# Side-chain changes in a minibinder against a HutD family protein

The target was a HutD family protein from Actinomycetes.

Target sequence: MLIPSEITPVPWRNGAGTTRELAADTDPAGETRWRISVADLLEDAPFSAFPGIDRLFTALGPLRLTINGTVKDLDRGDQIRFAGEDTVSVTLDQPTRALNVMTRRGLYRAEVVLRSPAADSAENAVASIDLDGQIADVFLTALA

Starting binder sequence: SKEEKAKAHKKIEEEVFESNDEKLIEDYKYFLYDNSEYLKSILEPEDVKEFNQKARDFFFHGYI

This is the structural model for those sequences.
Amino acid sequence: MLIPSEITPVPWRNGAGTTRELAADTDPAGETRWRISVADLLEDAPFSAFPGIDRLFTALGPLRLTINGTVKDLDRGDQIRFAGEDTVSVTLDQPTRALNVMTRRGLYRAEVVLRSPAADSAENAVASIDLDGQIADVFLTALA
Amino acid sequence: SKEEKAKAHKKIEEEVFESNDEKLIEDYKYFLYDNSEYLKSILEPEDVKEFNQKARDFFFHGYI
Repeated sequence: MLIPSEITPVPWRNGAGTTRELAADTDPAGETRWRISVADLLEDAPFSAFPGIDRLFTALGPLRLTINGTVKDLDRGDQIRFAGEDTVSVTLDQPTRALNVMTRRGLYRAEVVLRSPAADSAENAVASIDLDGQIADVFLTALA
Repeated sequence: SKEEKAKAHKKIEEEVFESNDEKLIEDYKYFLYDNSEYLKSILEPEDVKEFNQKARDFFFHGYI
């Protein structure tokens, strides 16, 4: 079980939020295969580019994403996939959080399942994250 | 020479890593993505590990 409050947040260069890296995997050549993080979103902000990365974004509260000019309104538990190369920004009515799963393009398809702590434990999850009374299980399926 | 190319790249890396120019930072991320194998090929084996760590930290650190 990963507990975000035990991990020191890293402020973004623009000051609009923080990121906590919860877990990651690196191949023997030193290249990242996948990365799991939680963001504190404090102000409206653009997202950084991540060439060669596929992203699975899970909202942990109400927020608006603009992805390549297309607006998507998300509530807690809503998920959206986009490319690390996409032009993305977030618009907030209030501070919130998001769970990010990043994978090397072509290597994995990521899935995130939110559950209560009383539900059965997930089998084959690569990580389970305590989100203050809700658990996020992260699954990675290898792509052929 | 490999040594001259590696030294020149190290100077560029230092400038980018200390920059707050979002366009420069984004351009360098794409450069790393396109050229990672080449950059590793001009380094001594002991320097490849340091390069990988710095590149990863640059790529992911402090970003949404």

All structures and binding effects were computed rather than measured, with each variant judged by a model's score for the interface.

1. V48L lengthened a valine in the binder's helix 3 that had no consistent contact with the target. Predicted affinity was higher, and this variant became the working design. The leucine reached A29 in a target loop, so the extra length probably supplied useful nonpolar contact. Elsewhere, binder F58 settled against target R13, while binder K40 lost its bonds to target A29 and E31, and binder F59 left target F50.

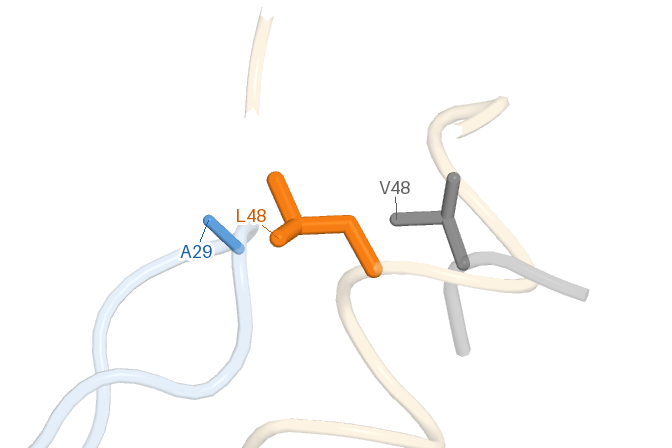
V48L beside target A29, with the old side chain in gray, the new one in orange and the target in blue. In every panel, a dashed line is a polar contact in that particular model; only those that persist from model to model count as bonds in the text.

2. N52V/R56Y changed two polar residues in helix 3. N52 had hydrogen-bonded to the backbone of target A29 and rested on G30; R56 had formed a salt bridge with target E21 and a hydrogen bond with T32, close to the like-charged R35. The variant was far inferior by the score, and the model could not place it reliably. Valine has no hydrogen-bonding side chain and tyrosine no positive charge, so either change could have been responsible.

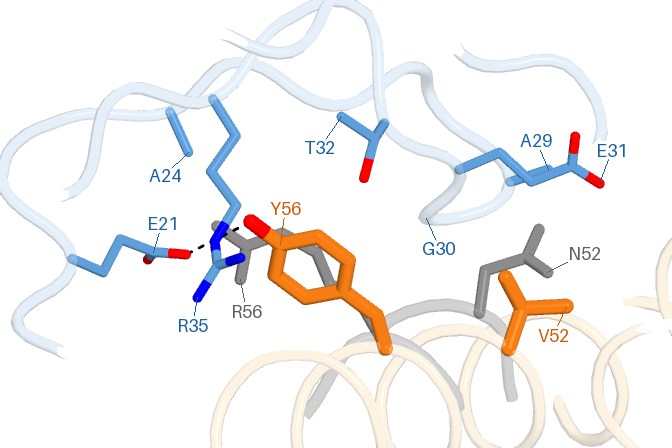
N52V/R56Y with target E21, A24, A29, G30, E31, T32 and R35.

3. K40Y put an aromatic ring in helix 2, where the lysine now only grazed target E31. Predicted affinity was much lower. No dependable pose emerged, and losing so slight a contact hardly explained the drop. A rigid ring may have fitted poorly beside this acidic loop, where a flexible, positive side chain had been comfortable.

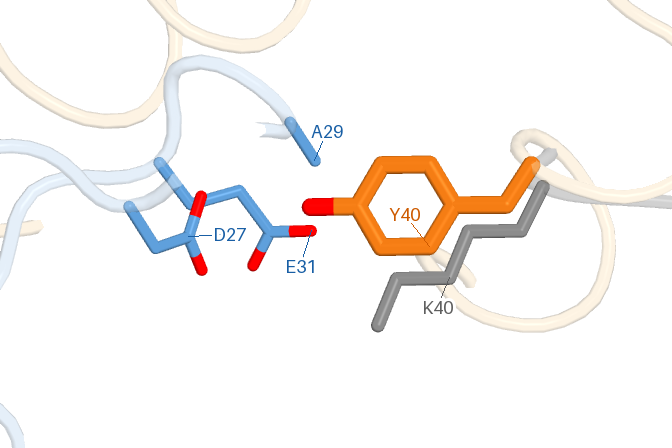
K40Y laid onto the earlier design's pose, near target D27, A29 and E31.

4. L48I/G62V altered the helix 3 leucine that lay against target A29, along with a glycine in the binder's C-terminal loop whose backbone hydrogen-bonded to that of target R13. By the score, the pair was far inferior to the working design. Its position on the target was uncertain. Glycine allows backbone angles that valine resists, so the loop may have been distorted, but this could not be separated from the effect of the isoleucine.

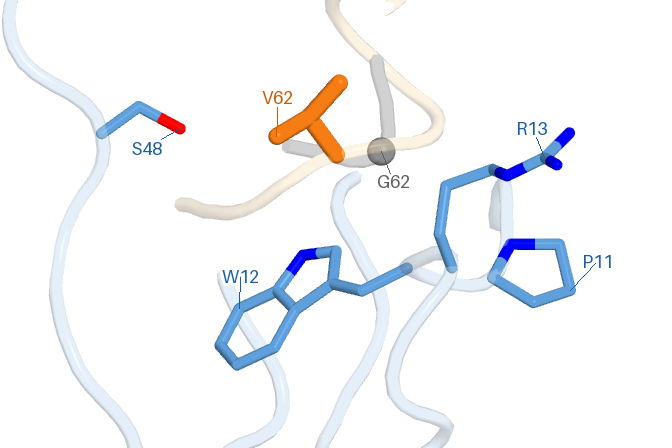
G62V with target P11, W12, R13 and S48.

5. K29W/F60V enlarged a side chain in helix 2 and shrank one in helix 3. K29 had hydrogen-bonded to the backbone of target A49 and leaned on P51, while F60 had nestled among target R35, F50 and M102. The result was a much lower predicted affinity, without a trustworthy model of the complex. Tryptophan might have crowded the target loop, and valine might have left the phenylalanine's site underfilled; this variant alone could not distinguish the two.

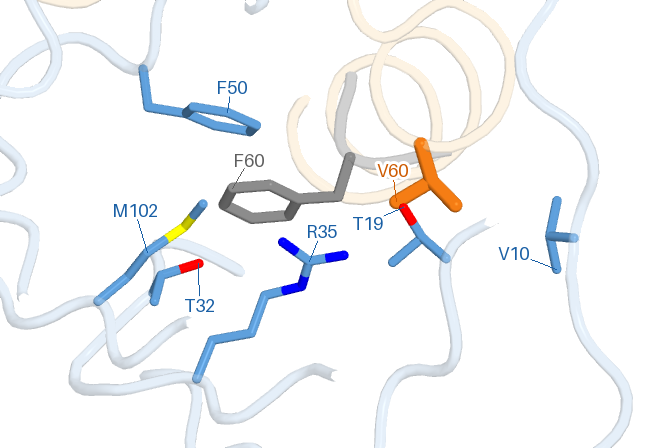
F60V among target V10, T19, T32, R35, F50 and M102.

6. S36K/I64M replaced a helix 2 serine that hydrogen-bonded to target E31 and the terminal isoleucine, which only brushed target P46, F47 and S48. This variant was superior by the score, and both changes were carried forward. K36 lay along target E31 and formed a salt bridge with it, while M64 packed among target W12, A39, L41 and F47. Binder E22 also gained a salt bridge to target R13, and binder E26 a hydrogen bond to the backbone of target A49. Charge pairing and the fit of a flexible methionine into a hydrophobic patch were both plausible contributors.

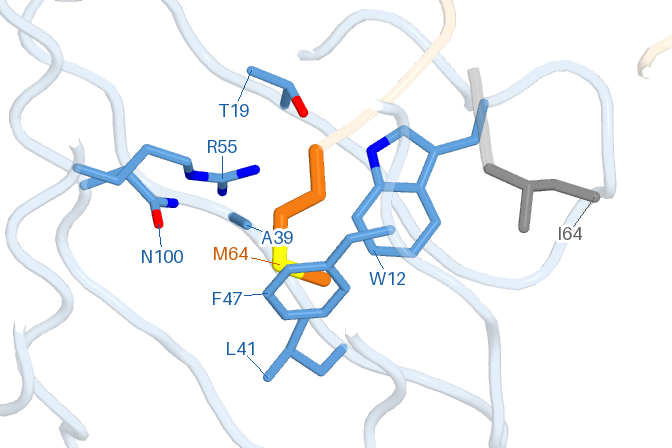
I64M, with the old binder laid onto the new pose, among target residues including W12, A39, L41 and F47.

7. Y30F/Y63E changed two tyrosines. Y30, in helix 2, had rested against target A49, P51 and E85, and Y63, in the C-terminal loop, against target S48. Predicted affinity came out far lower, and no reliable binding arrangement was found. Exchanging a ring for a charged carboxylate was chemically more drastic than removing a hydroxyl, but neither change was tested alone.

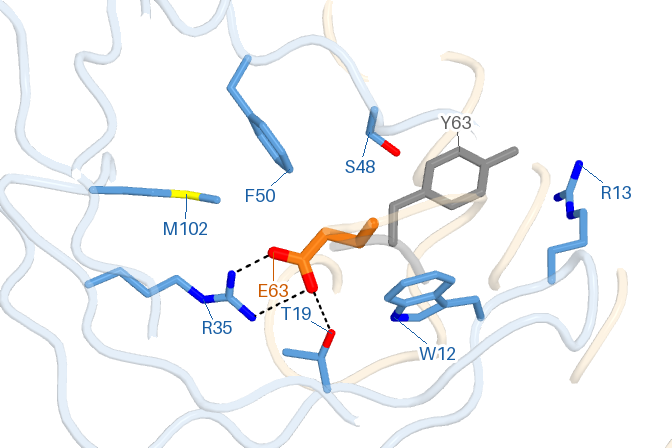
Y63E with target residues including W12, R13, S48 and F50.

8. E18D/D34E shortened an acidic side chain in helix 1 and lengthened one in helix 2, neither of which had been in regular contact with the target. The variant had higher predicted affinity and became the working design. Both new residues also stayed clear of the target, and the net charge was the same, so the contacts offered no explanation.

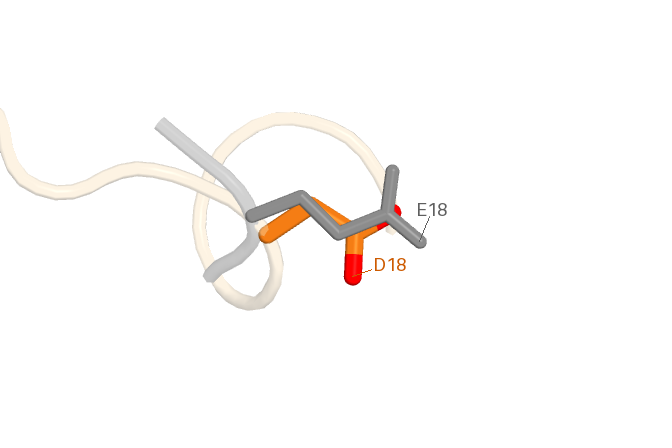
E18D, with no target residue close enough to be drawn.

9. K29W was next made alone, replacing the helix 2 lysine that bonded to the backbone of target A49 and touched P51. It proved far inferior by the score, and the binder could not be positioned with confidence. Tryptophan here was therefore damaging without any change at binder F60, possibly because the bulky indole could not lie against the target loop as the slender lysine had.

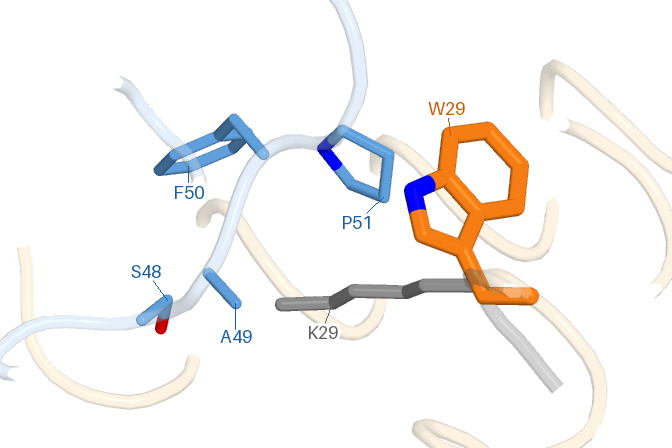
K29W beside target S48, A49, F50 and P51.

10. L48I/M64I placed isoleucine in helix 3 and at the C-terminus. In the working design's model, L48 lightly touched target A29 and M64 lay on target F47. Predicted affinity was much lower. I48 made no lasting contact, whereas I64 packed against target W12, A39 and F47 and hydrogen-bonded through its backbone to R55. Binder K40 and F59 gained contacts, but binder E22, E26 and K49 lost theirs with target R13, A49 and A29, respectively. Branching close to the backbone may have shifted how the binder sat, through either change or both.

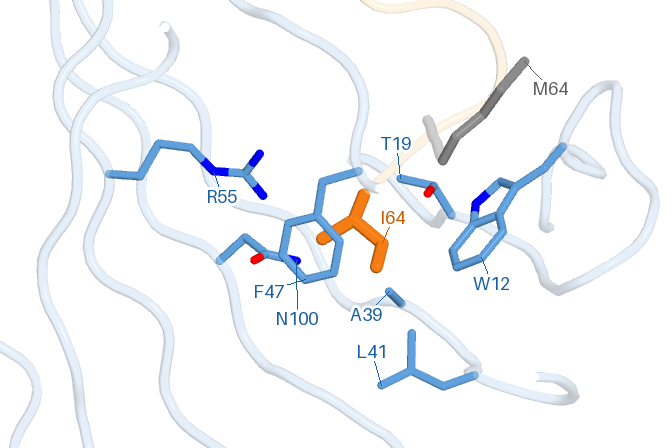
M64I, with the old binder laid onto the new pose, near target residues including W12, A39, F47 and R55.

11. Y33W/M64I enlarged the helix 2 tyrosine that covered target P51 and G52, and again replaced the methionine resting on target F47. The variant was inferior by the score. W33 kept the tyrosine's partners, while I64 met target W12 and A39 instead of F47. Both variants that restored isoleucine had lost ground, which hinted at a preference for methionine, although each carried a second change.

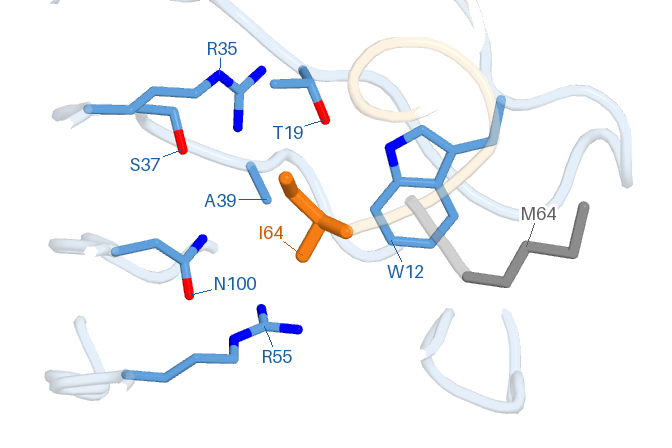
M64I, with the old binder laid onto the new pose, near target residues including W12, T19, A39 and R55.

12. E13Q removed a negative charge from helix 1, at a position with no persistent target contact. Predicted affinity was higher, and the change joined the working design. Q13 did not engage the target either, though binder L48 again packed properly against target A29. Any benefit was presumably indirect, and the contacts did not reveal how it arose.

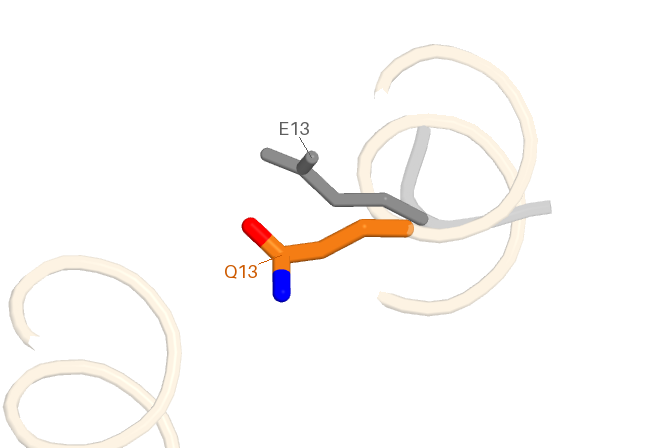
E13Q, with no target residue near enough to be shown.

13. Y30K exchanged the helix 2 ring that lay across target A49, P51 and E85 for a flexible, positive side chain. The score rated it inferior to the working design. Although a lysine could in principle have paired with target E85, K30 found no stable partner at all. The broad packing surface of the ring seemed to matter more here than a complementary charge.

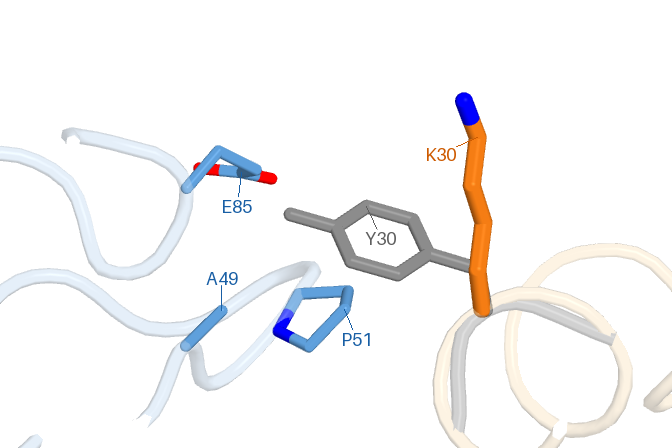
Y30K with target A49, P51 and E85.

14. N52Q/F60Q introduced two glutamines into helix 3. N52 had hydrogen-bonded to the backbone of target A29 and packed against G30 and E31, and F60 had sat against target R35, F50 and M102. Predicted affinity was far lower, and the binding mode was left unresolved. The longer amide may have overshot its backbone partner, and a polar group probably suited the phenylalanine's largely nonpolar site poorly, but their shares of the loss were unknown.

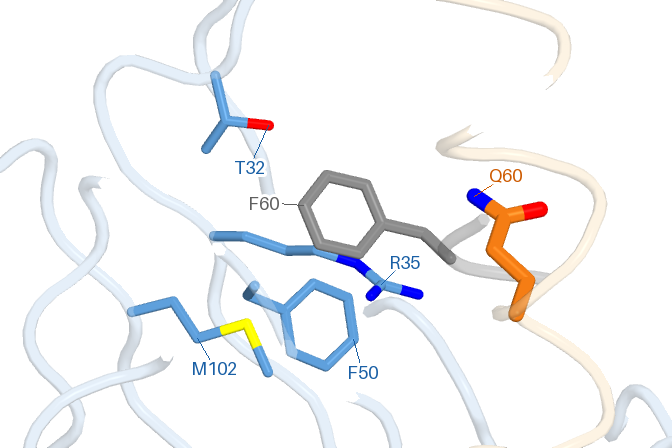
F60Q with target T32, R35, F50 and M102.

15. Y33D put a short acid in place of the helix 2 tyrosine lying over target P51 and G52. This was far inferior by the score. D33 still touched P51 but not G52; binder Y30 came away from target A49, and the backbone of binder Y63 gained a hydrogen bond to target T19. Proline and glycine offer a surface for a flat ring and little to compensate a charge, which probably made aspartate a poor match.

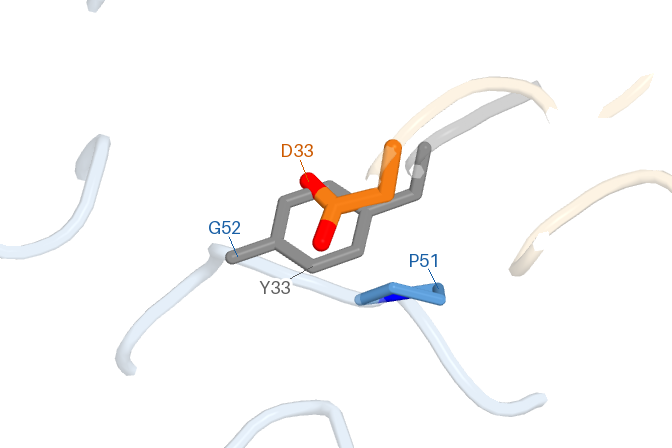
Y33D beside target P51 and G52.

16. F60A stripped away the helix 3 ring that packed among target R35, F50 and M102. Predicted affinity was lower. The alanine only skimmed R35, and binder R56 rearranged, giving up its bonds to target E21 and T32 and moving away from R35 to rest on T32 and bond to the backbone of G30. Lost hydrophobic packing was the likeliest cause, consistent with the paired variants that had put valine or glutamine here.

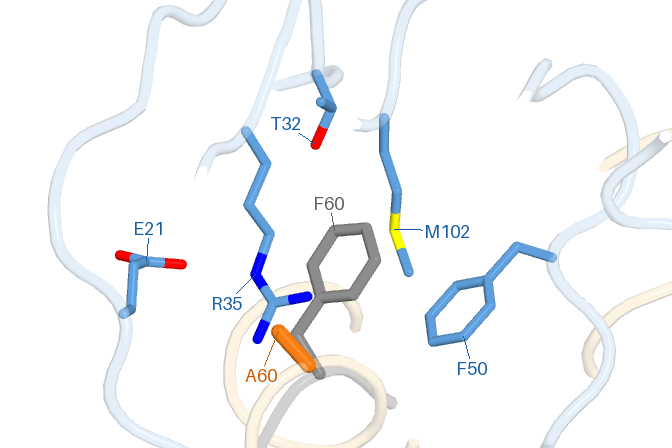
F60A with target E21, T32, R35, F50 and M102.

17. K29E/Y63L reversed the charge of the helix 2 lysine that bonded to target A49 and touched P51, and replaced the loop tyrosine lying on target S48. Predicted affinity was essentially unchanged, so the working design stayed as it was. E29 kept the P51 contact without the hydrogen bond, and L63 packed against target N14 and S48. Binder R56 again traded its bonds to target E21 and T32 for one to the G30 backbone, moving away from R35. The lost bonds thus appeared replaceable, although a gain from one change could have masked a loss from the other.

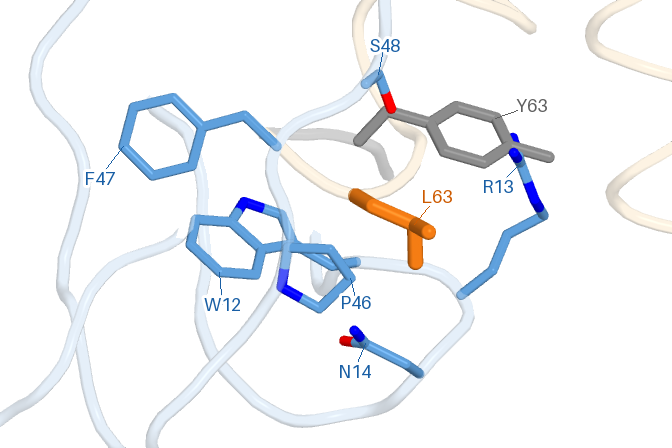
Y63L with target W12, R13, N14, P46, F47 and S48.

18. L48R put a long, charged side chain where the helix 3 leucine rested on target A29. By the score it was far inferior. R48 made no sustained contact, and binder Y30, K49 and N52 lost their packing against target A49, A29 and E31, respectively. New contacts from binder I25, E26 and K40 did not compensate. The small, nonpolar A29 seemed best served by leucine, since valine, isoleucine and arginine had all failed to hold that contact.

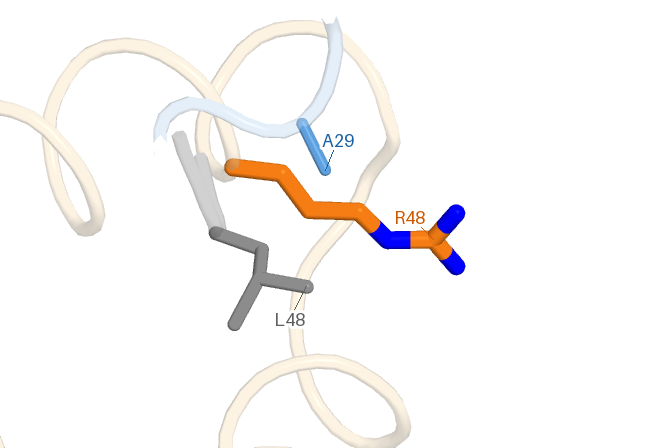
L48R beside target A29.

19. F58Y added a hydroxyl to the helix 3 phenylalanine that lay against target R13. Predicted affinity was much lower, and the model gave no convincing placement of the binder. With no reliable contacts to inspect, the cause remained unclear; the hydroxyl may have lacked room or a hydrogen-bonding partner, either at the interface or within the binder.

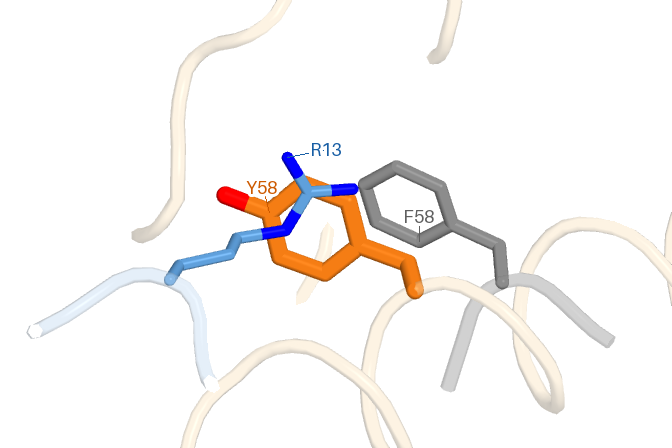
F58Y beside target R13.

The best design was variant 12, which carried E13Q/E18D/D34E/S36K/V48L/I64M. Its predicted affinity was far higher than that of the starting binder, and its interface was modelled with confidence.

Final binder sequence: SKEEKAKAHKKIQEEVFDSNDEKLIEDYKYFLYENKEYLKSILEPEDLKEFNQKARDFFFHGYM

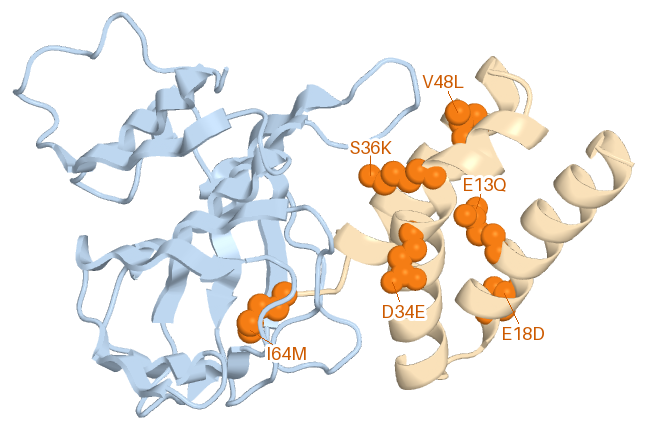
The whole final complex, with the target in pale blue, the binder in pale orange and the side chains that differ from the start as orange spheres.

The predictions favored a binder that fitted closely against the target's loops. In helix 2, that meant aromatic rings at Y30 and Y33 over the target stretch from A49 to G52, and a slender side chain at position 29 against target P51. At the target loop from A29 to E31, they favored leucine at binder position 48, the only improvement traced to a single contacting residue. The best design also held that loop with the short amide of N52 and the positive charge of K36, while binder R56 paired with target E21 nearby, a salt bridge that appeared replaceable.

Phenylalanine was preferred at binder position 58, against target R13, and at position 60, against target R35, F50 and M102. In the binder's C-terminal loop, the better designs kept G62 and placed a flexible, hydrophobic M64 by target W12 and F47, although these, like binder positions 36, 52 and 56, were only changed in pairs. The changes to avoid, by these predictions, were bulky rings at binder positions 29 and 40, charged replacements for Y30, Y33 or L48, a hydroxyl on F58, and loss of the ring at F60.